The target is a Roadblock/LAMTOR2 domain-containing protein.

Target sequence: MAKIDDVMQEFLNNVDEVLMSMIVNLDDAIPITGHTTDESIDVTVPLAFLTEVARKAMSATENAGLGACEDVLLTTSDHFIIIRIIPNSNYVHIVVLTRKGNWGVTKILMGKFAPKFREALP

Starting antibody Fv, with heavy (HC) and light (LC) chains each numbered sequentially: VH: EVHLVESGGGLVQPGRSLRLSCAASGFSFSNYEMHWVRQAPGKGLEWVSDISVSGSKTGYADSVKGRFTVSRDNAKNSLYLQMNSLRGEDTAIYYCAKLVILVGDGIREFMDVWGQGTTVTVSS VL: DIQMTQSPILLSASVGDRVTITCRASQSISTKLNWYQQRTNGSPRLLIYAASNLQSGVPSRFSGSGSGTDFTLTINSLQPDDEADYYCQQSYRSSPRTFGAGTRLEIK

Folding the sequences together gives this model.
């Protein structure tokens, strides 16, 4: 079984323009592995907000009878943000791309990697 | 397959200039800060320069500051080092290296992939 | 600048031996210490990151330990391919990043 850091590095070798990629515990918004391009950025505030977005999306689709939320895409003026709910876990995968990034390909790869991350979770 | 390949080394006289290139393949170059590290003959490793993913932030060792300029072109998967006013002490093998920044139990930074190096010899 | 002092400078050992290389930082660097191997005419290769994490593809006979100022690289059951120079590198300060002077490991 690969270490979760190794799974993250493998993921990052397949996706371009990644500013941040984190596997985050939904309860406390603490990443268990992640990548950033700038060690000076405090990720705590963004991750707290983005995990709340994930929880709200999950609740909304369940309460509306639309089935389980699989992912969320946020398109902002400067970034693409993709949140993938890792099935059968309390974790999410959060990726932030520059606007030069391909969010469609990234979303597909996040889905492909979710089982690998799931196996490497504690 | 992940590769970094340096080029542009050679024999030059003191005071002259060289431009080194580092071509990246097999990984998403735009995701990673890049570094130049050199090794003088028979000596250890010495950090030379780094550059952020966008190219907007650069750093230099004191021994090269003001003479060397690092740059990158993410569309071409390439890293560059412009070396001006070369001195005998700049004689070395120059490596490019990919920096990984992992988050989790703290911040962990390491150079996981290195090129084969290009040799710069500065001699009269 | 953070100075990194490696010892020994030269180490001679036999296949099958257990060897230890040490690295001391001039100030605390927490666990922000990496180890690299460089074979003759080769480029550096990452072995251990953040004091104790084994890089993917590196044999499990390599291990690292330490925190603060004192760090160790251990090679259990030395193999002929382990003949190389070994460098520690601190990642606590990014400008400049500093390496130890190296340890040459020779196989008898």
């Amino acid at each position: 079984m690969a270490k979760i850091d190794d799974v993250m590095q493998e993921f990052l070798n397949n996706v371009d323009e990644v500013l941040m990629s984190m596997i985050v515990n939904l309860d406390d918004a603490i990443p268990i592995t992640g990548h950033t391009t700038d060690e000076s950025i405090d990720v705590t505030v963004p991750l707290a907000f983005l995990t709340e977005v994930a929880r709200k999306a999950m609740s909304a689709t369940e309460n509306a009878g639309l089935g389980a939320c699989e992912d969320v895409l946020l398109t902002t003026s400067d970034h693409f943000i993709i949140i993938r709910i890792i099935p059968n876990s309390n974790y999410v995968h959060i990726v932030v791309l520059t606007r030069k990034g391909n969010w469609g390909v990234t979303k597909i790869l996040m889905g492909k990697f979710a089982p690998k991350f799931r196996e490497a979770l504690p | 397959e992940v590769h970094l390949v340096e080029s542009g080394g050679g024999l030059v006289q003191p005071g002259r200039s060289l431009r080194l290139s580092c071509a990246a393949s097999g990984f998403s170059f735009s995701n990673y800060e890049m570094h130049w590290v050199r090794q003088a003959p028979g000596k250890g490793l010495e950090w030379v320069s780094d550059i952020s993913v966008s190219g907007s932030k650069t750093g230099y060792a004191d021994s090269v500051k003001g003479r060397f300029t690092v740059s990158r072109d993410n569309a071409k998967n390439s890293l560059y080092l412009q070396m001006n006013s070369l001195r005998g002490e700049d004689t070395a093998i120059y490596y490019c290296a990919k920096l990984v920044i992992l988050v989790g139990d703290g911040i962990r930074e390491f150079m996981d992939v290195w090129g084969q190096g290009t040799t710069v010899t500065v001699s009269s | 600048d953070i100075q990194m002092t490696q010892s020994p400078i030269l180490l001679s050992a036999s296949v099958g031996d257990r060897v230890t290389i040490t690295c001391r930082a001039s100030q605390s660097i927490s666990t922000k210490l990496n180890w690299y191997q460089q074979r003759t005419n080769g480029s550096p290769r990452l072995l251990i990151y953040a004091a104790s994490n084994l890089q993917s593809g590196v044999p499990s006979r390599f291990s690292g330990s330490g925190s603060g100022t004192d760090f160790t690289l251990t090679i259990n059951s030395l193999q002929p391919d382990d003949e190389a120079d070994y460098y520690c590198q601190q990642s606590y300060r990014s400008s400049p990043r500093t390496f130890g002077a190296g340890t040459r490991l020779e196989i008898k």

Every structure and binding outcome described here is a computational prediction, not a measurement.

Q: Suppose we introduce HC D112L, replacing a CDR-H3 aspartate that only grazes target Q9. What is predicted to happen to binding?

A: Predicted binding stays about where it is. The leucine also just grazes Q9, and elsewhere LC S56 gains a hydrogen bond to target D6. A position so marginal to the interface seems to accept either a charged or a hydrophobic side chain. We keep the starting design.

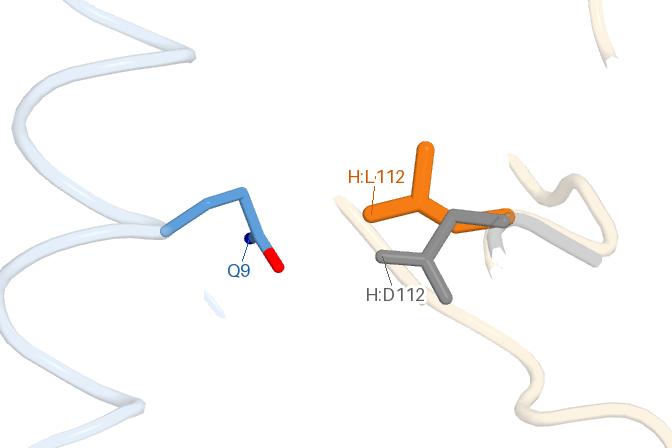
HC D112L beside target Q9, with the old side chain in gray, the new one in orange and target residues in blue. Throughout, dashed lines are the polar contacts of just the one model drawn; a bond that most other predictions lack is treated as absent in the text.

Q: The next variant combines HC K57H, L102S and F110S. HC K57, in CDR-H2, forms a salt bridge with target D38, while in CDR-H3, L102 rests against target D5 and F110 brushes target Q9. Should we expect a downgrade from the starting design?

A: Yes, the prediction is a large downgrade, and the model cannot place the antibody with confidence. Histidine is mostly uncharged at neutral pH, and the serines strip hydrophobic bulk from CDR-H3. Either could matter, but the mutations arrive together and we cannot separate them. None is kept.

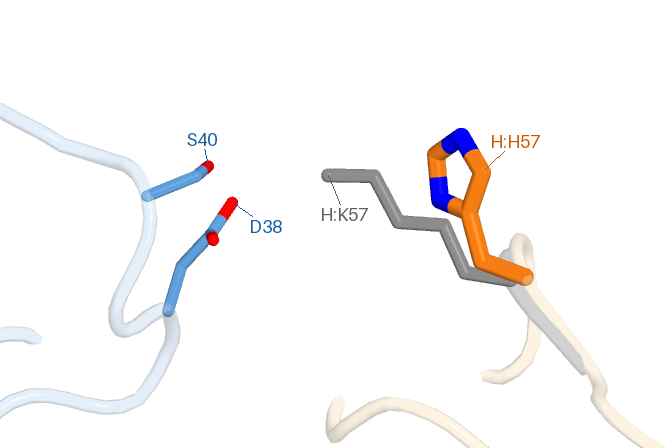
HC K57H overlaid on the earlier design's pose, with target D38 and S40.

Q: HC D105, in CDR-H3, has no lasting contact with the target. Should we prioritize HC D105S when choosing which binders to make?

A: Yes, predicted binding rises. The serine makes no lasting contact either, but nearby HC I107 now leans against target E39. Removing a negative charge may ease the approach to a surface carrying D38 and E39, or the loop may simply settle differently. This variant becomes the best design so far.

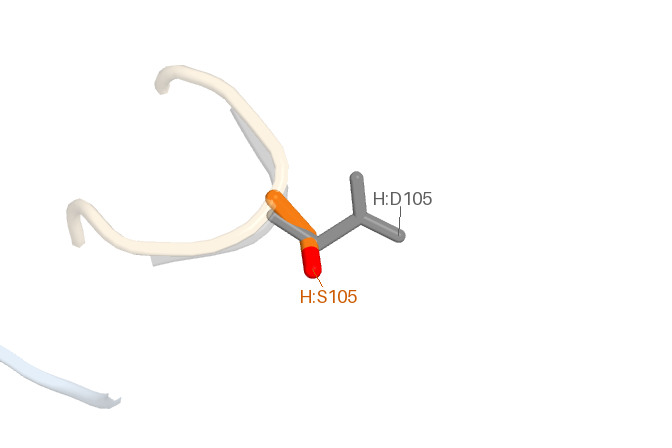
HC D105S, with no target residue close enough to be drawn.

Q: Now take HC Y32L, HC K57Y and LC S94Y together. HC Y32, in CDR-H1, lies against target H35, HC K57 pairs with target D38, and LC S94, in CDR-L3, skims target E39. What is the predicted consequence for binding?

A: Greatly reduced binding, with the antibody modelled in a different pose. HC L32 has no stable contact. HC Y57 hydrogen-bonds to target T51 and the L26 backbone and lies against target L26, D27, D28, A29 and R55, while LC Y94 meets target D28 and I30.

New contacts, then, need not mean a better complex. Both variants that replace HC K57 lose the original pose, which suggests that its salt bridge matters, though neither changes it alone. We set this variant aside.

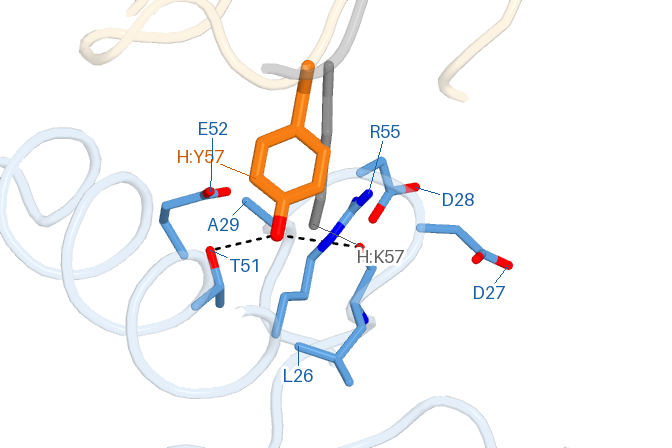
HC K57Y with the old binder overlaid on the new pose, among target L26, D27, D28, A29, T51, E52 and R55.

Q: HC I101, in CDR-H3, nestles against target T36, and their backbones share a hydrogen bond. If we introduce HC I101E, what does the model say happens to binding?

A: Predicted binding decreases sharply, and no reliable pose emerges. Glutamate puts a negative charge where a hydrophobic side chain covered the target's strand, close to target D38 and E39. Repulsion and the cost of burying a charge are both plausible causes. The isoleucine stays.

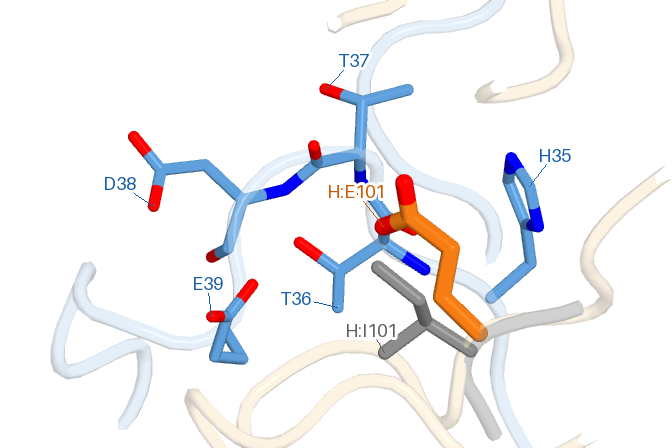
HC I101E overlaid on the earlier design's pose, with target H35, T36, T37, D38 and E39.

Q: HC E109, also in CDR-H3, sits close to target E39, which carries the same charge. Is HC E109S predicted to be a downgrade from the best design so far?

A: No, it is a predicted upgrade. The serine hydrogen-bonds to E39, so a likely repulsion gives way to a favorable contact. The rest of the loop appears to settle closer too: HC I101 adds contacts with target T37 and E39, and HC V103 with target T36. We carry E109S forward alongside D105S.

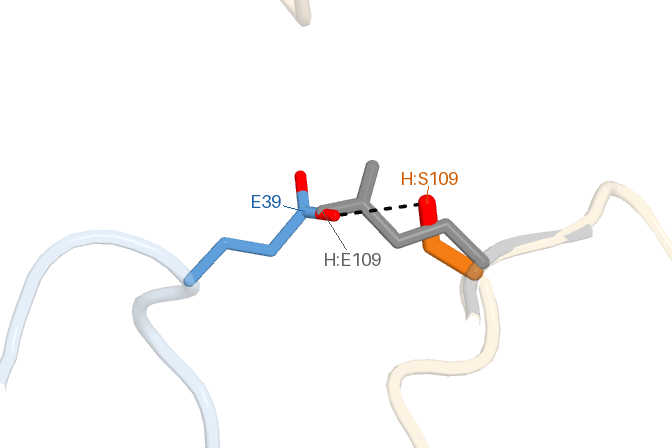
HC E109S beside target E39.

Q: HC F27, in CDR-H1, is in only slight contact with target N13. Does HC F27Y deserve priority?

A: There is no particular reason to choose it, as predicted binding is essentially unchanged. Tyrosine touches N13 just as lightly, and its added hydroxyl finds no partner on the target. We keep the phenylalanine.

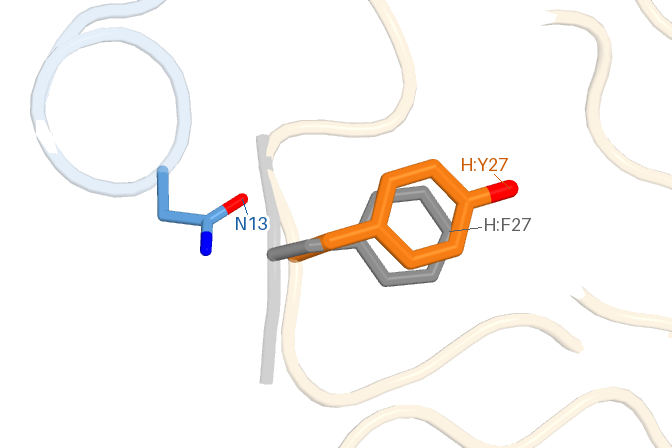
HC F27Y beside target N13.

Q: Consider HC S30H, HC V103N and LC S56R together. HC S30, in CDR-H1, touches target E17 and hydrogen-bonds to its backbone. HC V103 fits against target M22, P31, G34 and T36, with a backbone hydrogen bond to G34. LC S56, in CDR-L2, grazes target D6. How would we sum up the predicted effect?

A: Reduced binding. HC H30 hydrogen-bonds to E17, but no longer to its backbone. HC N103 keeps its contacts with M22 and G34 and hydrogen-bonds to T36, yet loses P31. LC R56 lies against D6 without forming a salt bridge.

Elsewhere, HC V100 reaches target Q9 and the HC I101 backbone bonds to target H35, while HC S28 loses its bond to the target L12 backbone and I101 no longer packs against T36. A polar amide may suit the hydrophobic patch at M22 and P31 poorly, but any of the mutations could be responsible. None goes forward.

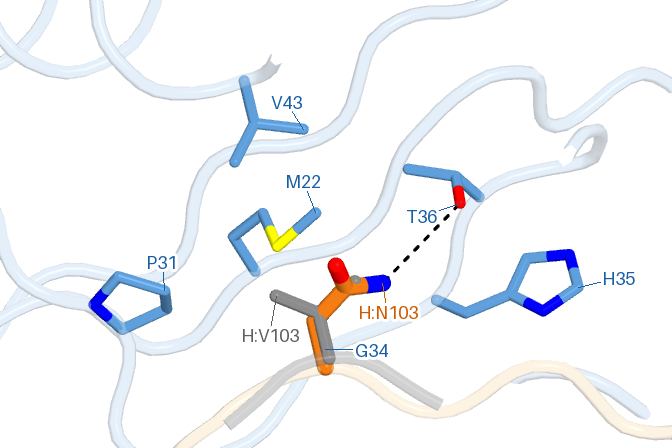
HC V103N with target M22, P31, G34, H35, T36 and V43.

Q: Return to HC F27 and its glancing contact with target N13. What happens to predicted binding with HC F27L?

A: It stays put. Leucine brushes N13 much as phenylalanine and tyrosine do, so the interface apparently has no need of an aromatic ring here. The best design so far is unchanged.

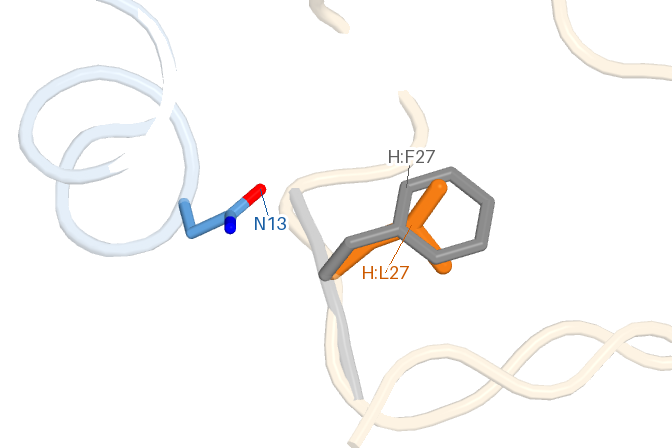
HC F27L beside target N13.

Q: HC Y32 rests against target H35. Should HC Y32F, which removes only the hydroxyl, be expected to count as a downgrade?

A: No, it is predicted to be essentially a lateral move. The ring still meets H35 and now touches target L12. HC F27 and K98 engage target N13, and HC V100 reaches target Q9. Against that, HC S28 loses its bond to the L12 backbone, HC I101 its backbone bond to target T36, and HC V103 its contact with T36. These shifts may cancel, and the hydroxyl seems dispensable. We stay with tyrosine.

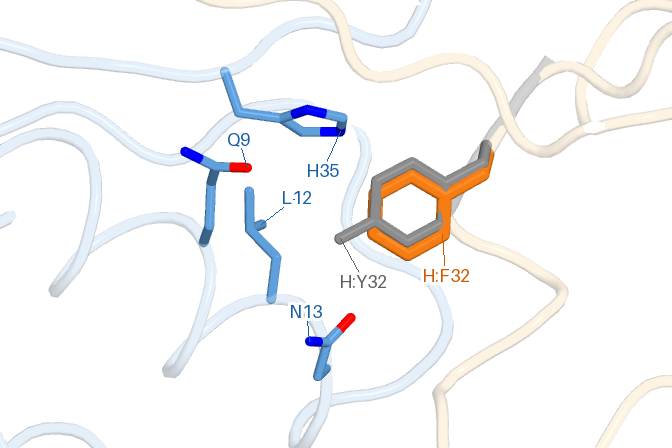
HC Y32F with target Q9, L12, N13 and H35.

Q: HC S28, in CDR-H1, hydrogen-bonds to the backbones of target L12 and V15, and both touches and hydrogen-bonds to target D16. Should HC S28N be high on our list?

A: No, predicted binding falls. Asparagine keeps the D16 contacts but loses the bonds to the target's backbone, and HC S30 loses its own bond to the backbone of target E17. A short hydroxyl side chain probably fits where the target's helix turns into a loop in a way that the longer amide cannot. The serine remains.

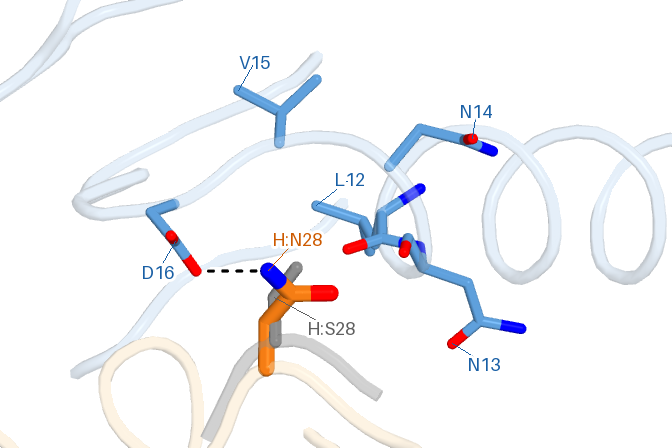
HC S28N with target L12, N13, N14, V15 and D16.

Q: Next come HC S30T, LC Q55Y and LC R93E. HC S30 lies against target E17 and bonds to its backbone, whereas neither LC Q55, in CDR-L2, nor LC R93, in CDR-L3, holds a contact with the target. What is the predicted consequence?

A: Enhanced binding. HC T30 preserves the serine's contacts, and LC E93 stays clear of the target. LC Y55 now lies against target M1, the LC L54 backbone hydrogen-bonds to that of M1, and LC S56 bonds to target D6. An aromatic ring is a good partner for methionine, so this new foothold is a plausible explanation, although no variant isolates it. All three mutations join the best design so far.

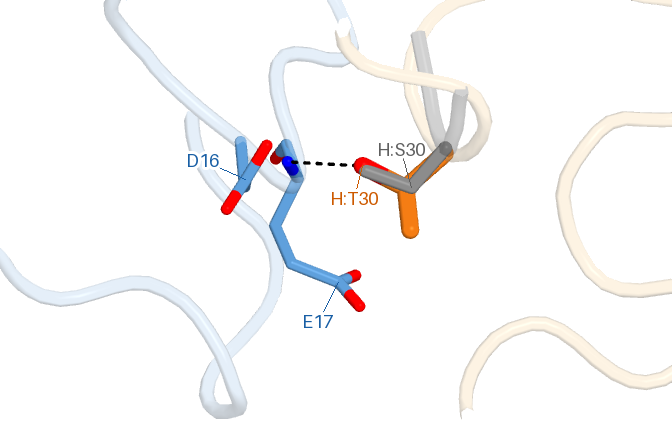
HC S30T with target D16 and E17.

Q: Suppose we combine HC V103T, LC L54Q and LC S56I. HC V103 covers target M22, P31, G34 and T36, LC L54 shares a backbone hydrogen bond with target M1, and LC S56 hydrogen-bonds to target D6. Which way does predicted binding move?

A: It decreases. HC T103 keeps most of the valine's contacts and adds a bond to the G34 backbone but, like asparagine earlier, loses P31. LC Q54 only skims M1, and LC I56 touches D6 with no means of hydrogen-bonding through its side chain. A salt bridge from HC R108 and a hydrogen bond from LC Y49, both to target D5, apparently do not compensate. We cannot tell which loss matters most, and the variant is dropped.

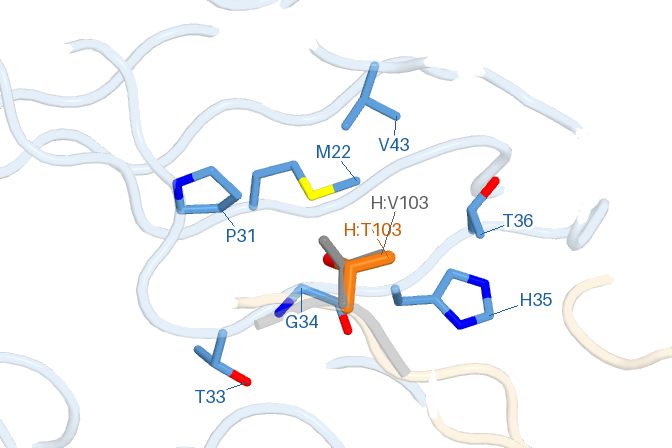
HC V103T with target M22, P31, T33, G34, H35, T36 and V43.

Q: LC R97, in CDR-L3, forms a salt bridge with target E39. Would LC R97Y be a predicted step down from the best design so far?

A: Yes, a predicted downgrade. Tyrosine still hydrogen-bonds to E39, but it brings no positive charge, which this acidic loop appears to prefer from this position. We keep the arginine.

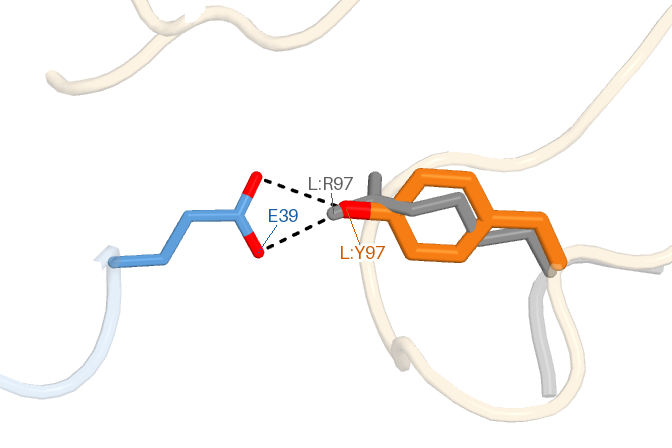
LC R97Y beside target E39.

Q: HC T30 sits against target E17 and hydrogen-bonds to its backbone. Should we prioritize HC T30Y?

A: No, predicted binding falls. The ring lies against target D16 and E17, but the backbone bond is gone, as it was with histidine. Serine and threonine both make that bond, so the position probably needs a hydroxyl close to its own main chain. The threonine stays.

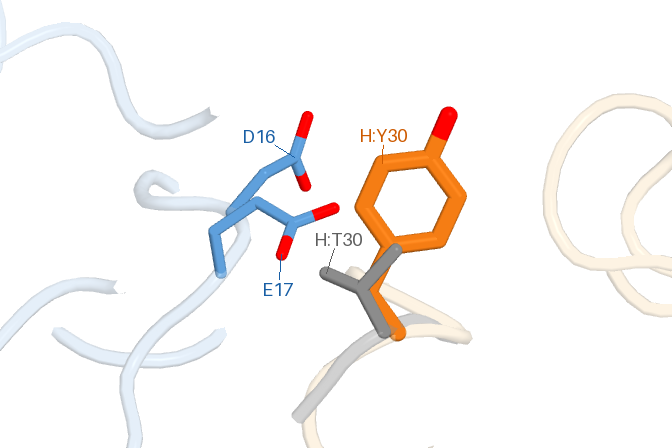
HC T30Y with target D16 and E17.

The best design overall carries HC S30T, D105S and E109S with LC Q55Y and R93E. It is predicted to bind far better than the starting design, and its interface is modelled with confidence.

Final sequence: VH: EVHLVESGGGLVQPGRSLRLSCAASGFSFTNYEMHWVRQAPGKGLEWVSDISVSGSKTGYADSVKGRFTVSRDNAKNSLYLQMNSLRGEDTAIYYCAKLVILVGSGIRSFMDVWGQGTTVTVSS VL: DIQMTQSPILLSASVGDRVTITCRASQSISTKLNWYQQRTNGSPRLLIYAASNLYSGVPSRFSGSGSGTDFTLTINSLQPDDEADYYCQQSYESSPRTFGAGTRLEIK

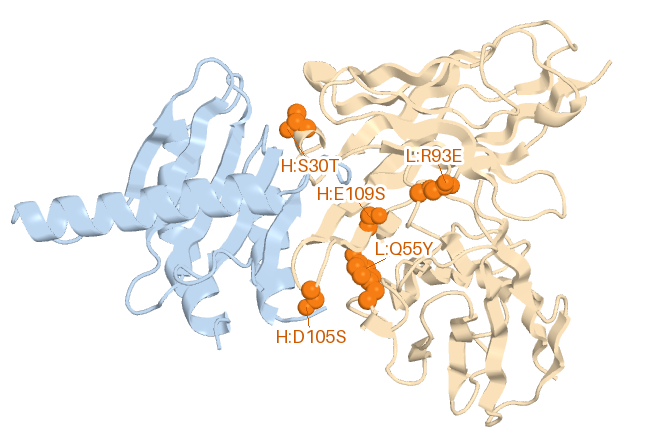
The whole final complex, with the target in pale blue, the binder in pale orange and the side chains that differ from the start as orange spheres.

So what does this target want from a binder? Along target L12 to V18, the predictions favor compact polar side chains that reach the backbone: serine at HC 28, serine or threonine at HC 30, and the asparagine at HC 31, which is never varied. An aromatic ring at HC 32 suits target H35. Against target M22, P31, G34 and T36, they favor branched hydrophobic residues, HC I101 and probably V103, whose backbones also bond to the target's strand.

At target D38 and E39, they favor positive charges, LC R97 and probably HC K57, together with neutral serines at HC 105 and 109. LC Y55 against target M1 and LC S56 at target D6 appear to extend the interface, while HC 27 and 112 tolerate the replacements tried. The predictions argue against acidic residues at HC 101, 105 and 109, larger side chains at HC 28, rings at HC 30, and giving up the charges that pair with the target's acidic loop.